# A nanobody against a Bacteroidales winged helix-turn-helix protein

The starting design was a nanobody of 121 residues, modelled against a winged helix-turn-helix domain-containing protein from Bacteroidales.

Target sequence: MDKTTIGVNAGIVWRTIDSSGRAWKYEELKKETKLSDRDLNAAIGWLARENKIEFDSEMPDGEEVMHVEMNVYF

Starting nanobody: EVQLVESGGGVVQPGGSLRLSCAASGFTFSLYYMSWVRQAPGKGPEWVSWINYGGSKTFYADSVKGRFTISRDNSKNTLYLQMNSLRPEDTALYYCARDKVISGRIIIDYSSQGTLVTVSS

A model of the two together, with the target as the first chain:
């Protein structure tokens, strides 16, 4: 695993979430992207450092979801 | 199959209150933004309120701000609109919508049939 691979996978993950228009659970995202846990977590970490992904854990059961929308425009 | 079924509409006098409910099924409710939209007789649809995945962010049209409250219960797959201090101009068909947000723009993906709210003496 290198910086180029992490960056490419980050792009895949970001586009997957953005094009869906909704939030994603981790296992759902792993299934859709077909990335290993290692590759997926590295990509998520890249997006988080770049401020391109958000985490929301205010669900009743503590479930965490990921989304890419920083602002919503009306 | 995605379904949104609303209830709680009716006739109320000015100054009264109503609570609308929207029961969701056929999708993972907690993964979507939700809205309430209304359409007054002879007018186009007006976006009323919006709520994020967990309920921590909400937005209201200026015409209802301070009087209406949107909320959701993700454990019951239900969206709510509490309408207080109702005015005759609030008379409309109210429906709930599942939203997609793509690059910051809200796109209504599915909507319910609507429930009529009539505010008159």

Residues are numbered sequentially along each chain, not by an antibody scheme. All structures and effects on binding were computed, not measured.

Binder Leu31, Val101 and Gly104 formed backbone-to-backbone hydrogen bonds with target Ala23, Gly21 and Tyr73, respectively. Binder Tyr53 lay against target Ala23 and His67, while binder Trp47, Trp50, Phe59 and Ile106 gathered around the target's hydrophobic tail at Val72 and Phe74. Each candidate was made from, and compared with, the best design so far, called the reference.

## G54S + K100L

Binder Gly54 only grazed target Asp56, Glu58 and Met59, and binder Lys100 rested on target Gly21. The call was that predicted binding stayed about level, so the starting design remained the reference.

Ser54 hydrogen-bonded to target Asp56 and leaned on Met59, while Leu100 kept the Gly21 contact. Binder Ser75 lost target Pro60. Gains and losses may have cancelled.

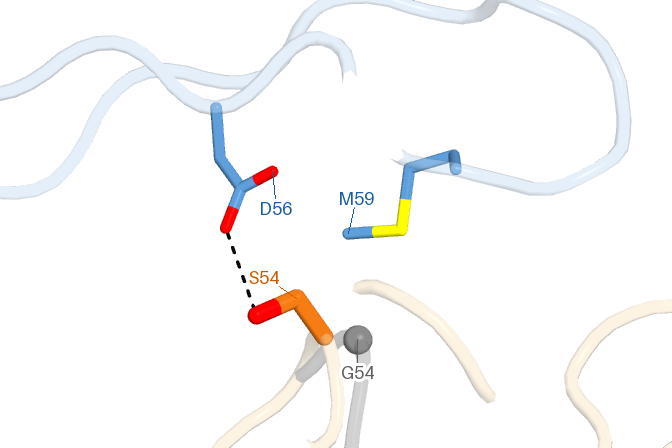
G54S is shown with the old residue in gray, the new side chain in orange, and target Asp56 and Met59 in blue. Dashes in these pictures mark polar contacts in a single prediction; the text counts only contacts that most of the models share.

## S30K + V101S

Binder Ser30 brushed target Met59; binder Val101 bonded to the backbone of target Gly21 and touched Val72. Checked computationally, the pair looked like a large setback and was dropped.

The nanobody could not be placed reliably, leaving no contacts to interpret. Serine can make the same backbone bond, so the loss of valine's nonpolar surface or the added charge at position 30 may have been responsible.

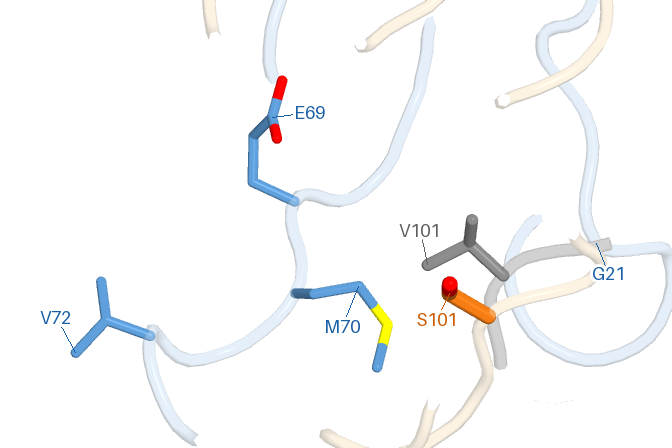
V101S is shown with target Gly21, Glu69, Met70 and Val72.

## Y33V + I106V

Binder Tyr33 scarcely reached target Val72, whereas binder Ile106 sat against Val72 and Phe74. The predicted change in binding was an increase, and this candidate became the reference.

Val33 and binder Trp50 both gained contact with target Met70. Val106 kept target Val72, though binder Val101 lost it. The smaller side chains may together have let the binder settle around the flexible, nonpolar methionine.

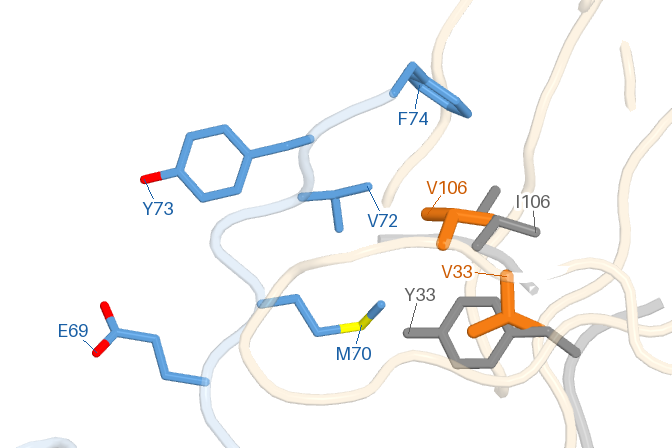
Y33V and I106V are shown with target Met70, Val72 and Phe74.

## Y53P + V106I

Binder Tyr53 lay across target Arg22, Ala23 and His67, and binder Val106 touched target Val72. The prediction here was weaker binding, and neither change was kept.

Pro53 no longer reached target Arg22, and Ile106 only skimmed target Asn71 and Phe74. Binder Asn52 gained a hydrogen bond to target Asp56, but binder Leu31 and Ser75 lost contacts. Proline's small ring probably covered this surface less well.

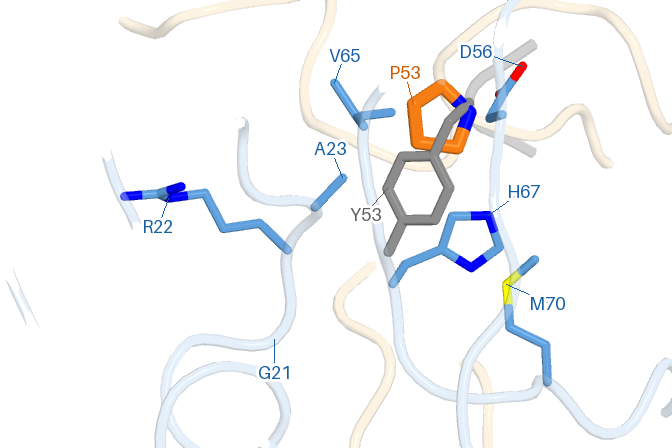
Y53P is shown with target Arg22, Ala23, Asp56 and His67.

## G54S + I102T

Binder Gly54 bonded through its backbone to target Asp56; binder Ile102 hovered near target Asp18, Ser19 and Gly21. In silico, this looked like an improvement, and both changes were carried forward.

Ser54 added a side-chain hydrogen bond to target Asp56 and contacts with Glu58 and Met59, while Thr102 settled against target Asp18. Binder Asn52 also bonded to target Asp56, and binder Ser56 met target Glu58. Binder Tyr53 left target Arg22, and contacts with target Pro60 disappeared. Small hydroxyl side chains plausibly suited both acidic sites.

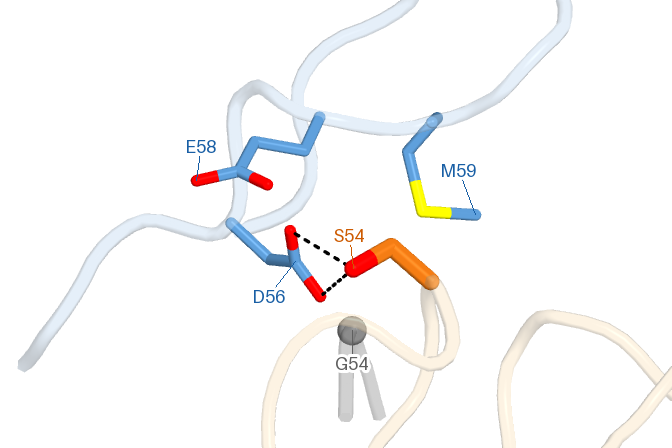
G54S is shown with target Asp56, Glu58 and Met59.

## L31Q + Y53I

Binder Leu31 touched target Arg22 and Ala23, pairing with the latter's backbone. Binder Tyr53 covered target Ala23, Val65 and His67. Computed binding registered a large decrease, and the reference stood.

No dependable arrangement of the complex emerged. Making one side chain polar and removing the other's aromatic ring may have undermined their shared patch around target Ala23.

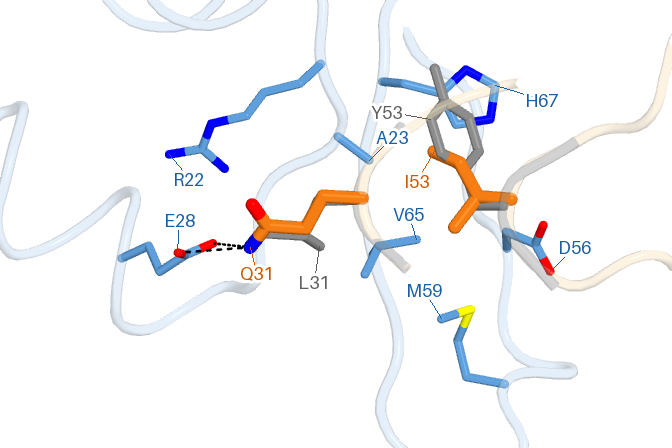
L31Q and Y53I are shown with target Arg22, Ala23, Val65 and His67.

## Y53P + V106I, with Ser54 and Thr102 present

In this reference, binder Tyr53 contacted target Ala23, Val65 and His67, while binder Val106 only grazed target Phe74. The call was that predicted binding went down, and the pair was discarded.

Pro53 retained only target His67, and Ile106 reached target Met70. The added contact apparently could not make up for the tyrosine's broad coverage.

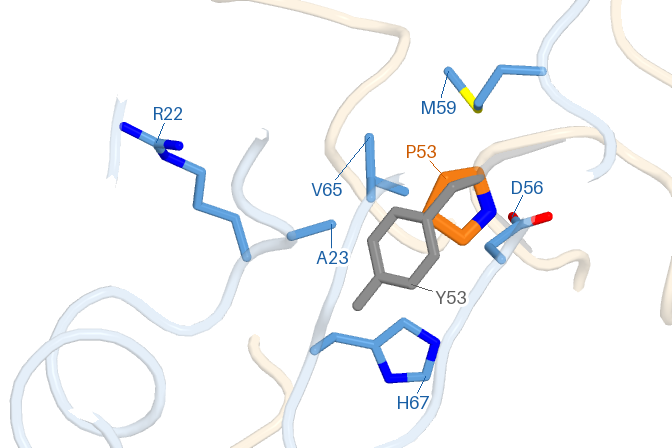
Y53P is shown with target Ala23, Val65 and His67.

## K100R + T102I

Binder Lys100 rested on target Gly21, and binder Thr102 on target Asp18. When modelled, the exchange looked roughly even, so the reference was retained.

Arg100 added a hydrogen bond to the backbone of target Ser19, and binder Val101 gained target Val68. Ile102, however, made only glancing contacts. A benefit from arginine may have been offset by losing threonine.

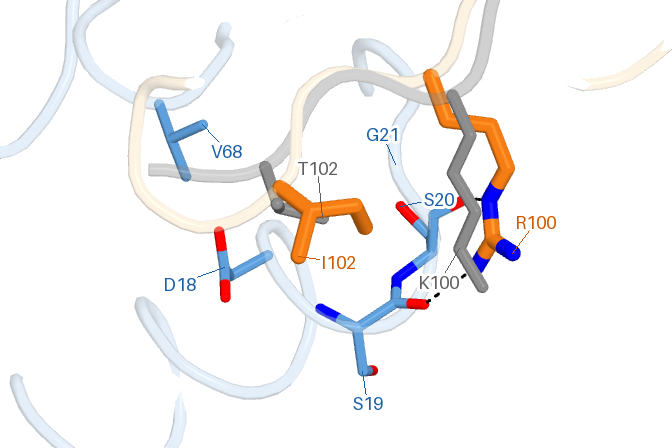
K100R and T102I are shown with target Asp18, Ser19, Gly21 and Val68.

## V33K + S56Y

Binder Val33 sat against target Met70, and binder Ser56 against target Glu58. The expected effect on binding was a steep decrease, and the candidate was set aside.

Lys33 found no consistent partner, whereas Tyr56 still touched target Glu58. A charged side chain probably suited the methionine patch poorly, although the tyrosine's bulk may have contributed.

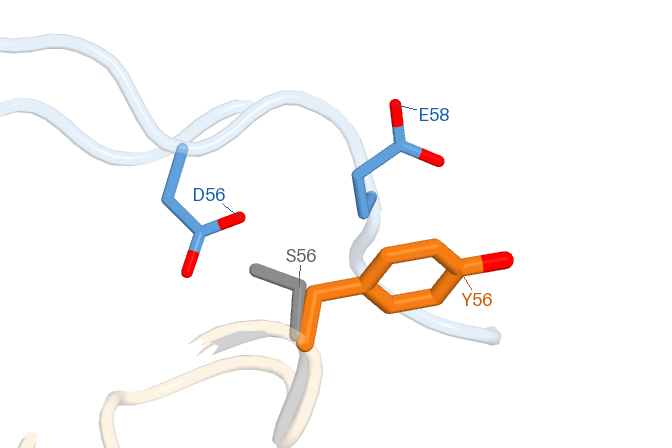
Binder change S56Y is shown with target Asp56 and Glu58.

## V101T + T102N

Binder Val101 paired with the backbone of target Gly21 and touched Met70; binder Thr102 contacted target Asp18. The prediction put binding sharply down, and both changes were dropped.

Thr101 kept valine's contacts and added a hydrogen bond to the target Gly21 backbone. Asn102 bonded to the target Asp18 backbone, and binder Phe59 gained target Phe74. These contacts did not explain the result, though stripping water from polar groups can cost more than new bonds repay.

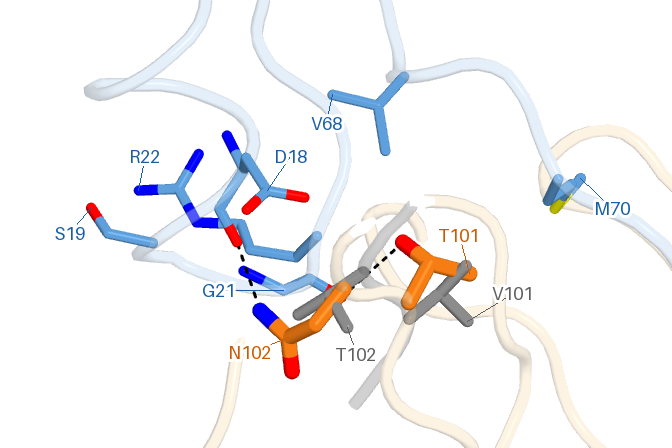
V101T and T102N are shown with target Asp18, Gly21 and Met70.

## Y53N + D99T

Binder Tyr53 spanned target Ala23, Val65 and His67, while binder Asp99 hardly reached target Gly21. Checked by computation, the candidate looked much poorer and was not kept.

Asn53 touched target Met59 and Val65 but left Ala23 and His67, and Thr99 remained peripheral. Loss of the aromatic surface was a likely cause, though Asp99 may also have supported its own loop.

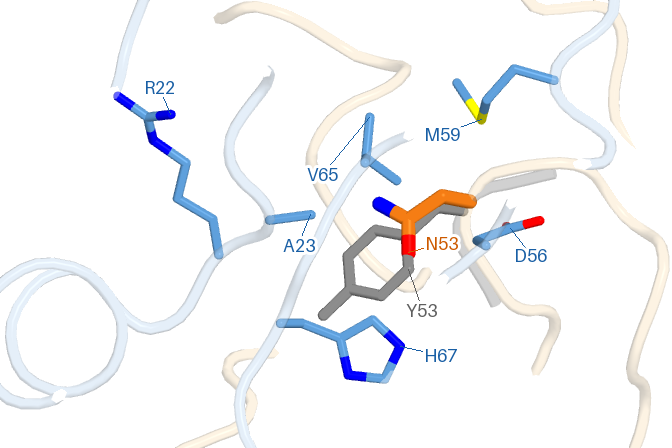
Y53N is shown with target Ala23, Met59, Val65 and His67.

## K100R + S103K

Binder Lys100 touched target Gly21. Binder Ser103 lay against target Trp14 and bonded through its backbone to Asp18. Modelled binding showed an increase, making this candidate the reference.

Arg100 kept the Gly21 contact and hydrogen-bonded to the backbones of target Ser19 and Ser20. Lys103 kept the backbone bond but lost target Trp14, and binder Val106 gained target Met70. Arginine's several donors plausibly suited the exposed carbonyls at this helix end, although its effect was not isolated.

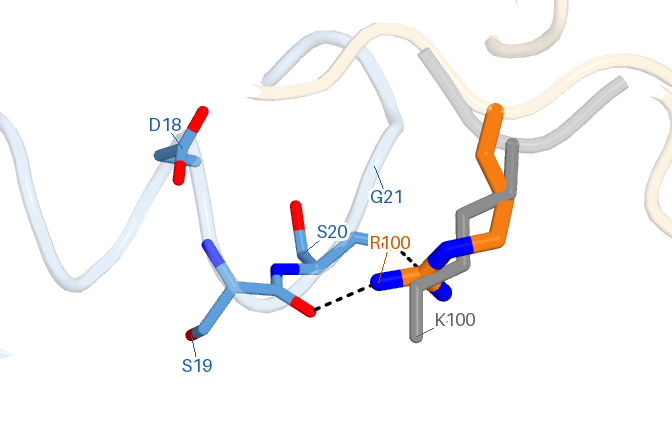
K100R is shown with target Asp18, Ser19, Ser20 and Gly21.

## Y32Q + F59V

Binder Tyr32 leaned on target Arg22, and binder Phe59 on target Val72. The call was a large fall in predicted binding, so the reference held.

The model gave no trustworthy placement. Removing aromatic rings from two separate parts of the interface may have taken away too much supporting surface.

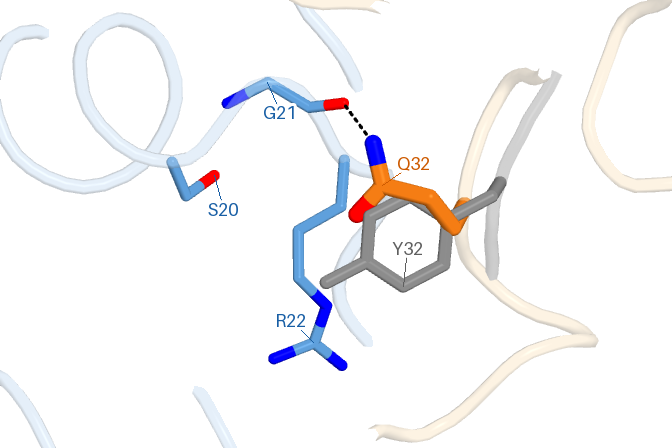
Y32Q is shown with target Ser20, Gly21 and Arg22.

## S54M + G104K

Binder Ser54 hydrogen-bonded to target Asp56 and touched Glu58 and Met59; binder Gly104 paired with the backbone of target Asn71. In silico, this looked like a severe downgrade, and it was discarded.

The binding geometry was left uncertain. Methionine lacks serine's hydroxyl, and lysine may have crowded the backbone pairing that glycine allowed.

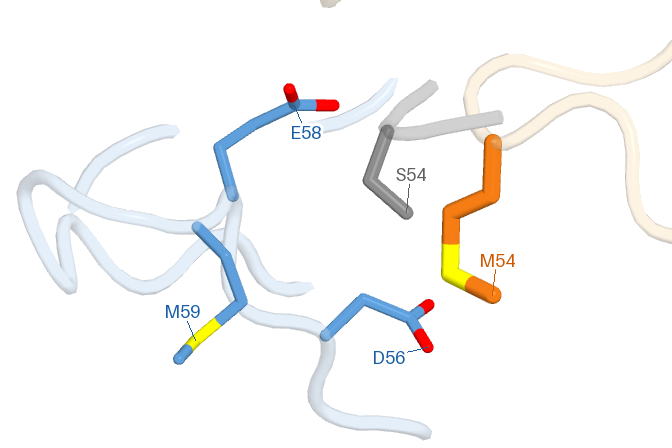
S54M is shown with target Asp56, Glu58 and Met59.

## L31M + S56A

Binder Leu31 contacted target Arg22 and Ala23, and binder Ser56 touched target Glu58. The computed change in binding was essentially none, and the reference stayed.

Met31 preserved leucine's contacts, including the backbone bond, and also reached target Lys25 and Val65. Ala56 still met target Glu58. Both positions appeared to tolerate conservative replacements.

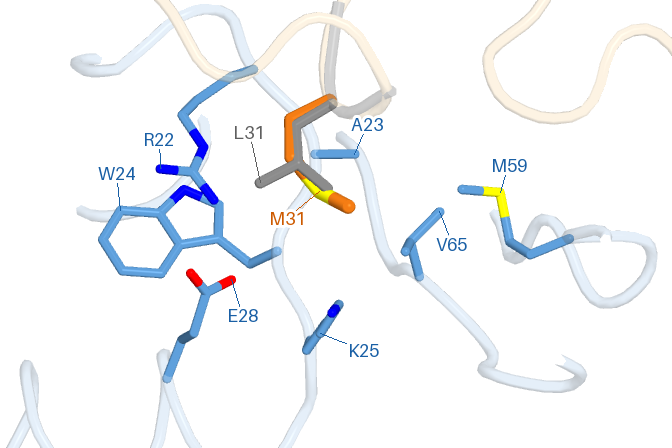
L31M is shown with target Arg22, Ala23, Lys25 and Val65.

## R100Y + T102V

Binder Arg100 bonded to the backbones of target Ser19 and Ser20, and binder Thr102 now hydrogen-bonded to target Asp18. Binding was predicted to be far weaker, and neither change was adopted.

Tyr100 merely rested on target Gly21, and Val102 had no stable partner. Binder Tyr53 and Val106 also lost contacts. Valine resembles threonine in shape but lacks its hydroxyl, so lost hydrogen bonding at both positions was a plausible cause.

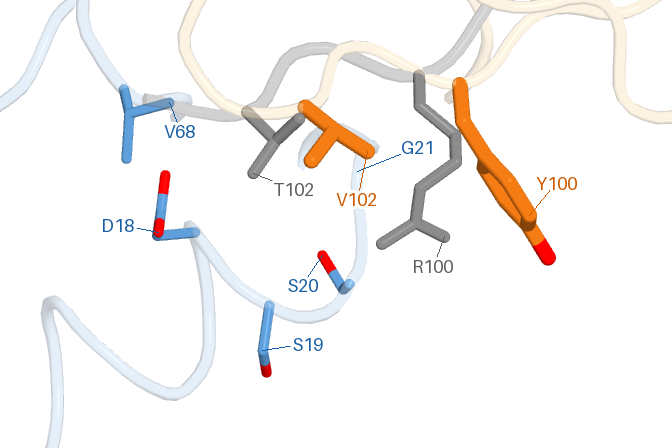
R100Y and T102V are shown with target Asp18, Ser19, Ser20 and Gly21.

## R100L + T102I

These changes replaced the same binder residues, Arg100 at target Ser19 and Ser20 and Thr102 at target Asp18. When modelled, the pair looked like a step down and was dropped.

Leu100 kept only target Gly21, and Ile102 skimmed the helix end. Binder Leu31 gained contacts while binder Val33, Tyr53 and Ser54 lost some. Nonpolar side chains again seemed unable to replace the hydrogen bonds.

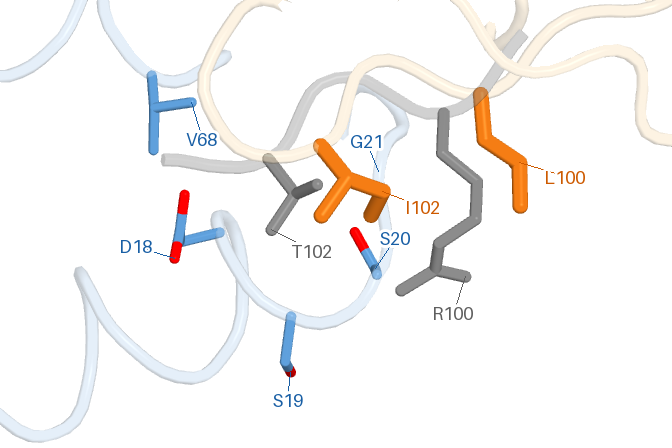
R100L and T102I are shown with target Asp18, Ser19, Ser20 and Gly21.

## S54Y + S56K

Binder Ser54 bonded to target Asp56 through both backbone and side chain, and binder Ser56 touched target Glu58. The predicted effect was a large decrease in binding, leaving the reference unchanged.

Tyr54 spread over target Asp56, Ser57, Glu58 and Val65 without serine's hydrogen bonds. Lys56 formed a salt bridge with target Asp56 and bonded to the Ser57 backbone. However, binder Tyr53 lost target Asp56 and Val65, and binder Arg100 lost target Ser20, suggesting that the added bulk displaced the binder.

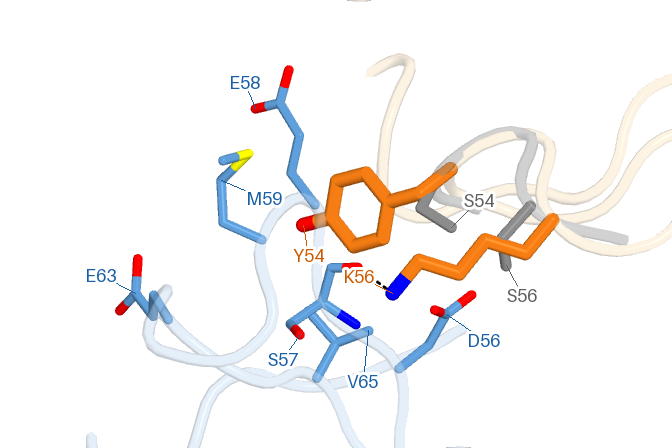
S54Y and S56K are shown with target Asp56, Ser57, Glu58 and Val65.

## Y33V + G54S + K100R + I102T + S103K + I106V

The best design combined these six changes. Its interface was modelled with confidence, and its predicted binding was far better than that of the starting design.

Final nanobody: EVQLVESGGGVVQPGGSLRLSCAASGFTFSLYVMSWVRQAPGKGPEWVSWINYSGSKTFYADSVKGRFTISRDNSKNTLYLQMNSLRPEDTALYYCARDRVTKGRVIIDYSSQGTLVTVSS

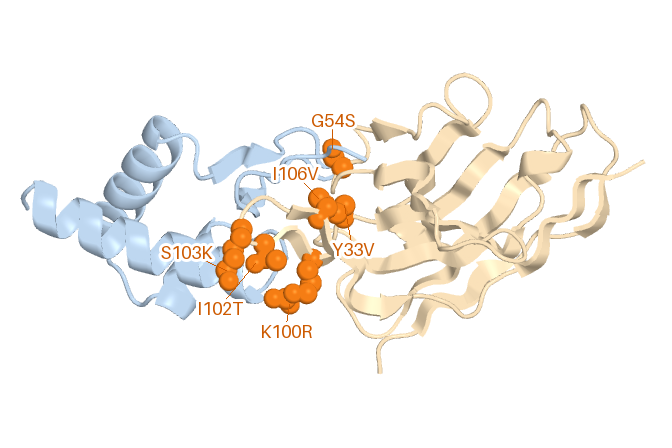
The final complex is shown with the target in pale blue, the binder in pale orange, and side chains that differ from the start as orange spheres.

## What this target wants from a binder

Because changes came in pairs, preferences at single positions are inferences. The predictions favored hydrogen bonding at two sites. At the target helix end from Asp18 to Ser20, they preferred binder Arg100 and Thr102, accompanied by Lys103. At target Asp56, they preferred a small binder Ser54 supported by Asn52, with serine or alanine at binder position 56.

Elsewhere they favored nonpolar and aromatic surface. Binder Leu31 or Met31, Tyr32 and Tyr53 covered the patch formed by target Arg22, Ala23, Val65 and His67. Compact valines at binder positions 33, 101 and 106 surrounded target Met70, while binder Trp47, Trp50 and Phe59 met the target's tail. Backbone bonds from binder positions 31, 101, 103 and 104 completed the interface.

The predictions argued against removing the binder's aromatic rings at 32, 53 and 59, adding bulk at 54 or 104, putting polar or charged groups at 31, 33 or 101, and making 100 and 102 hydrophobic together. Extra hydrogen bonds or a salt bridge did not by themselves assure better predicted binding.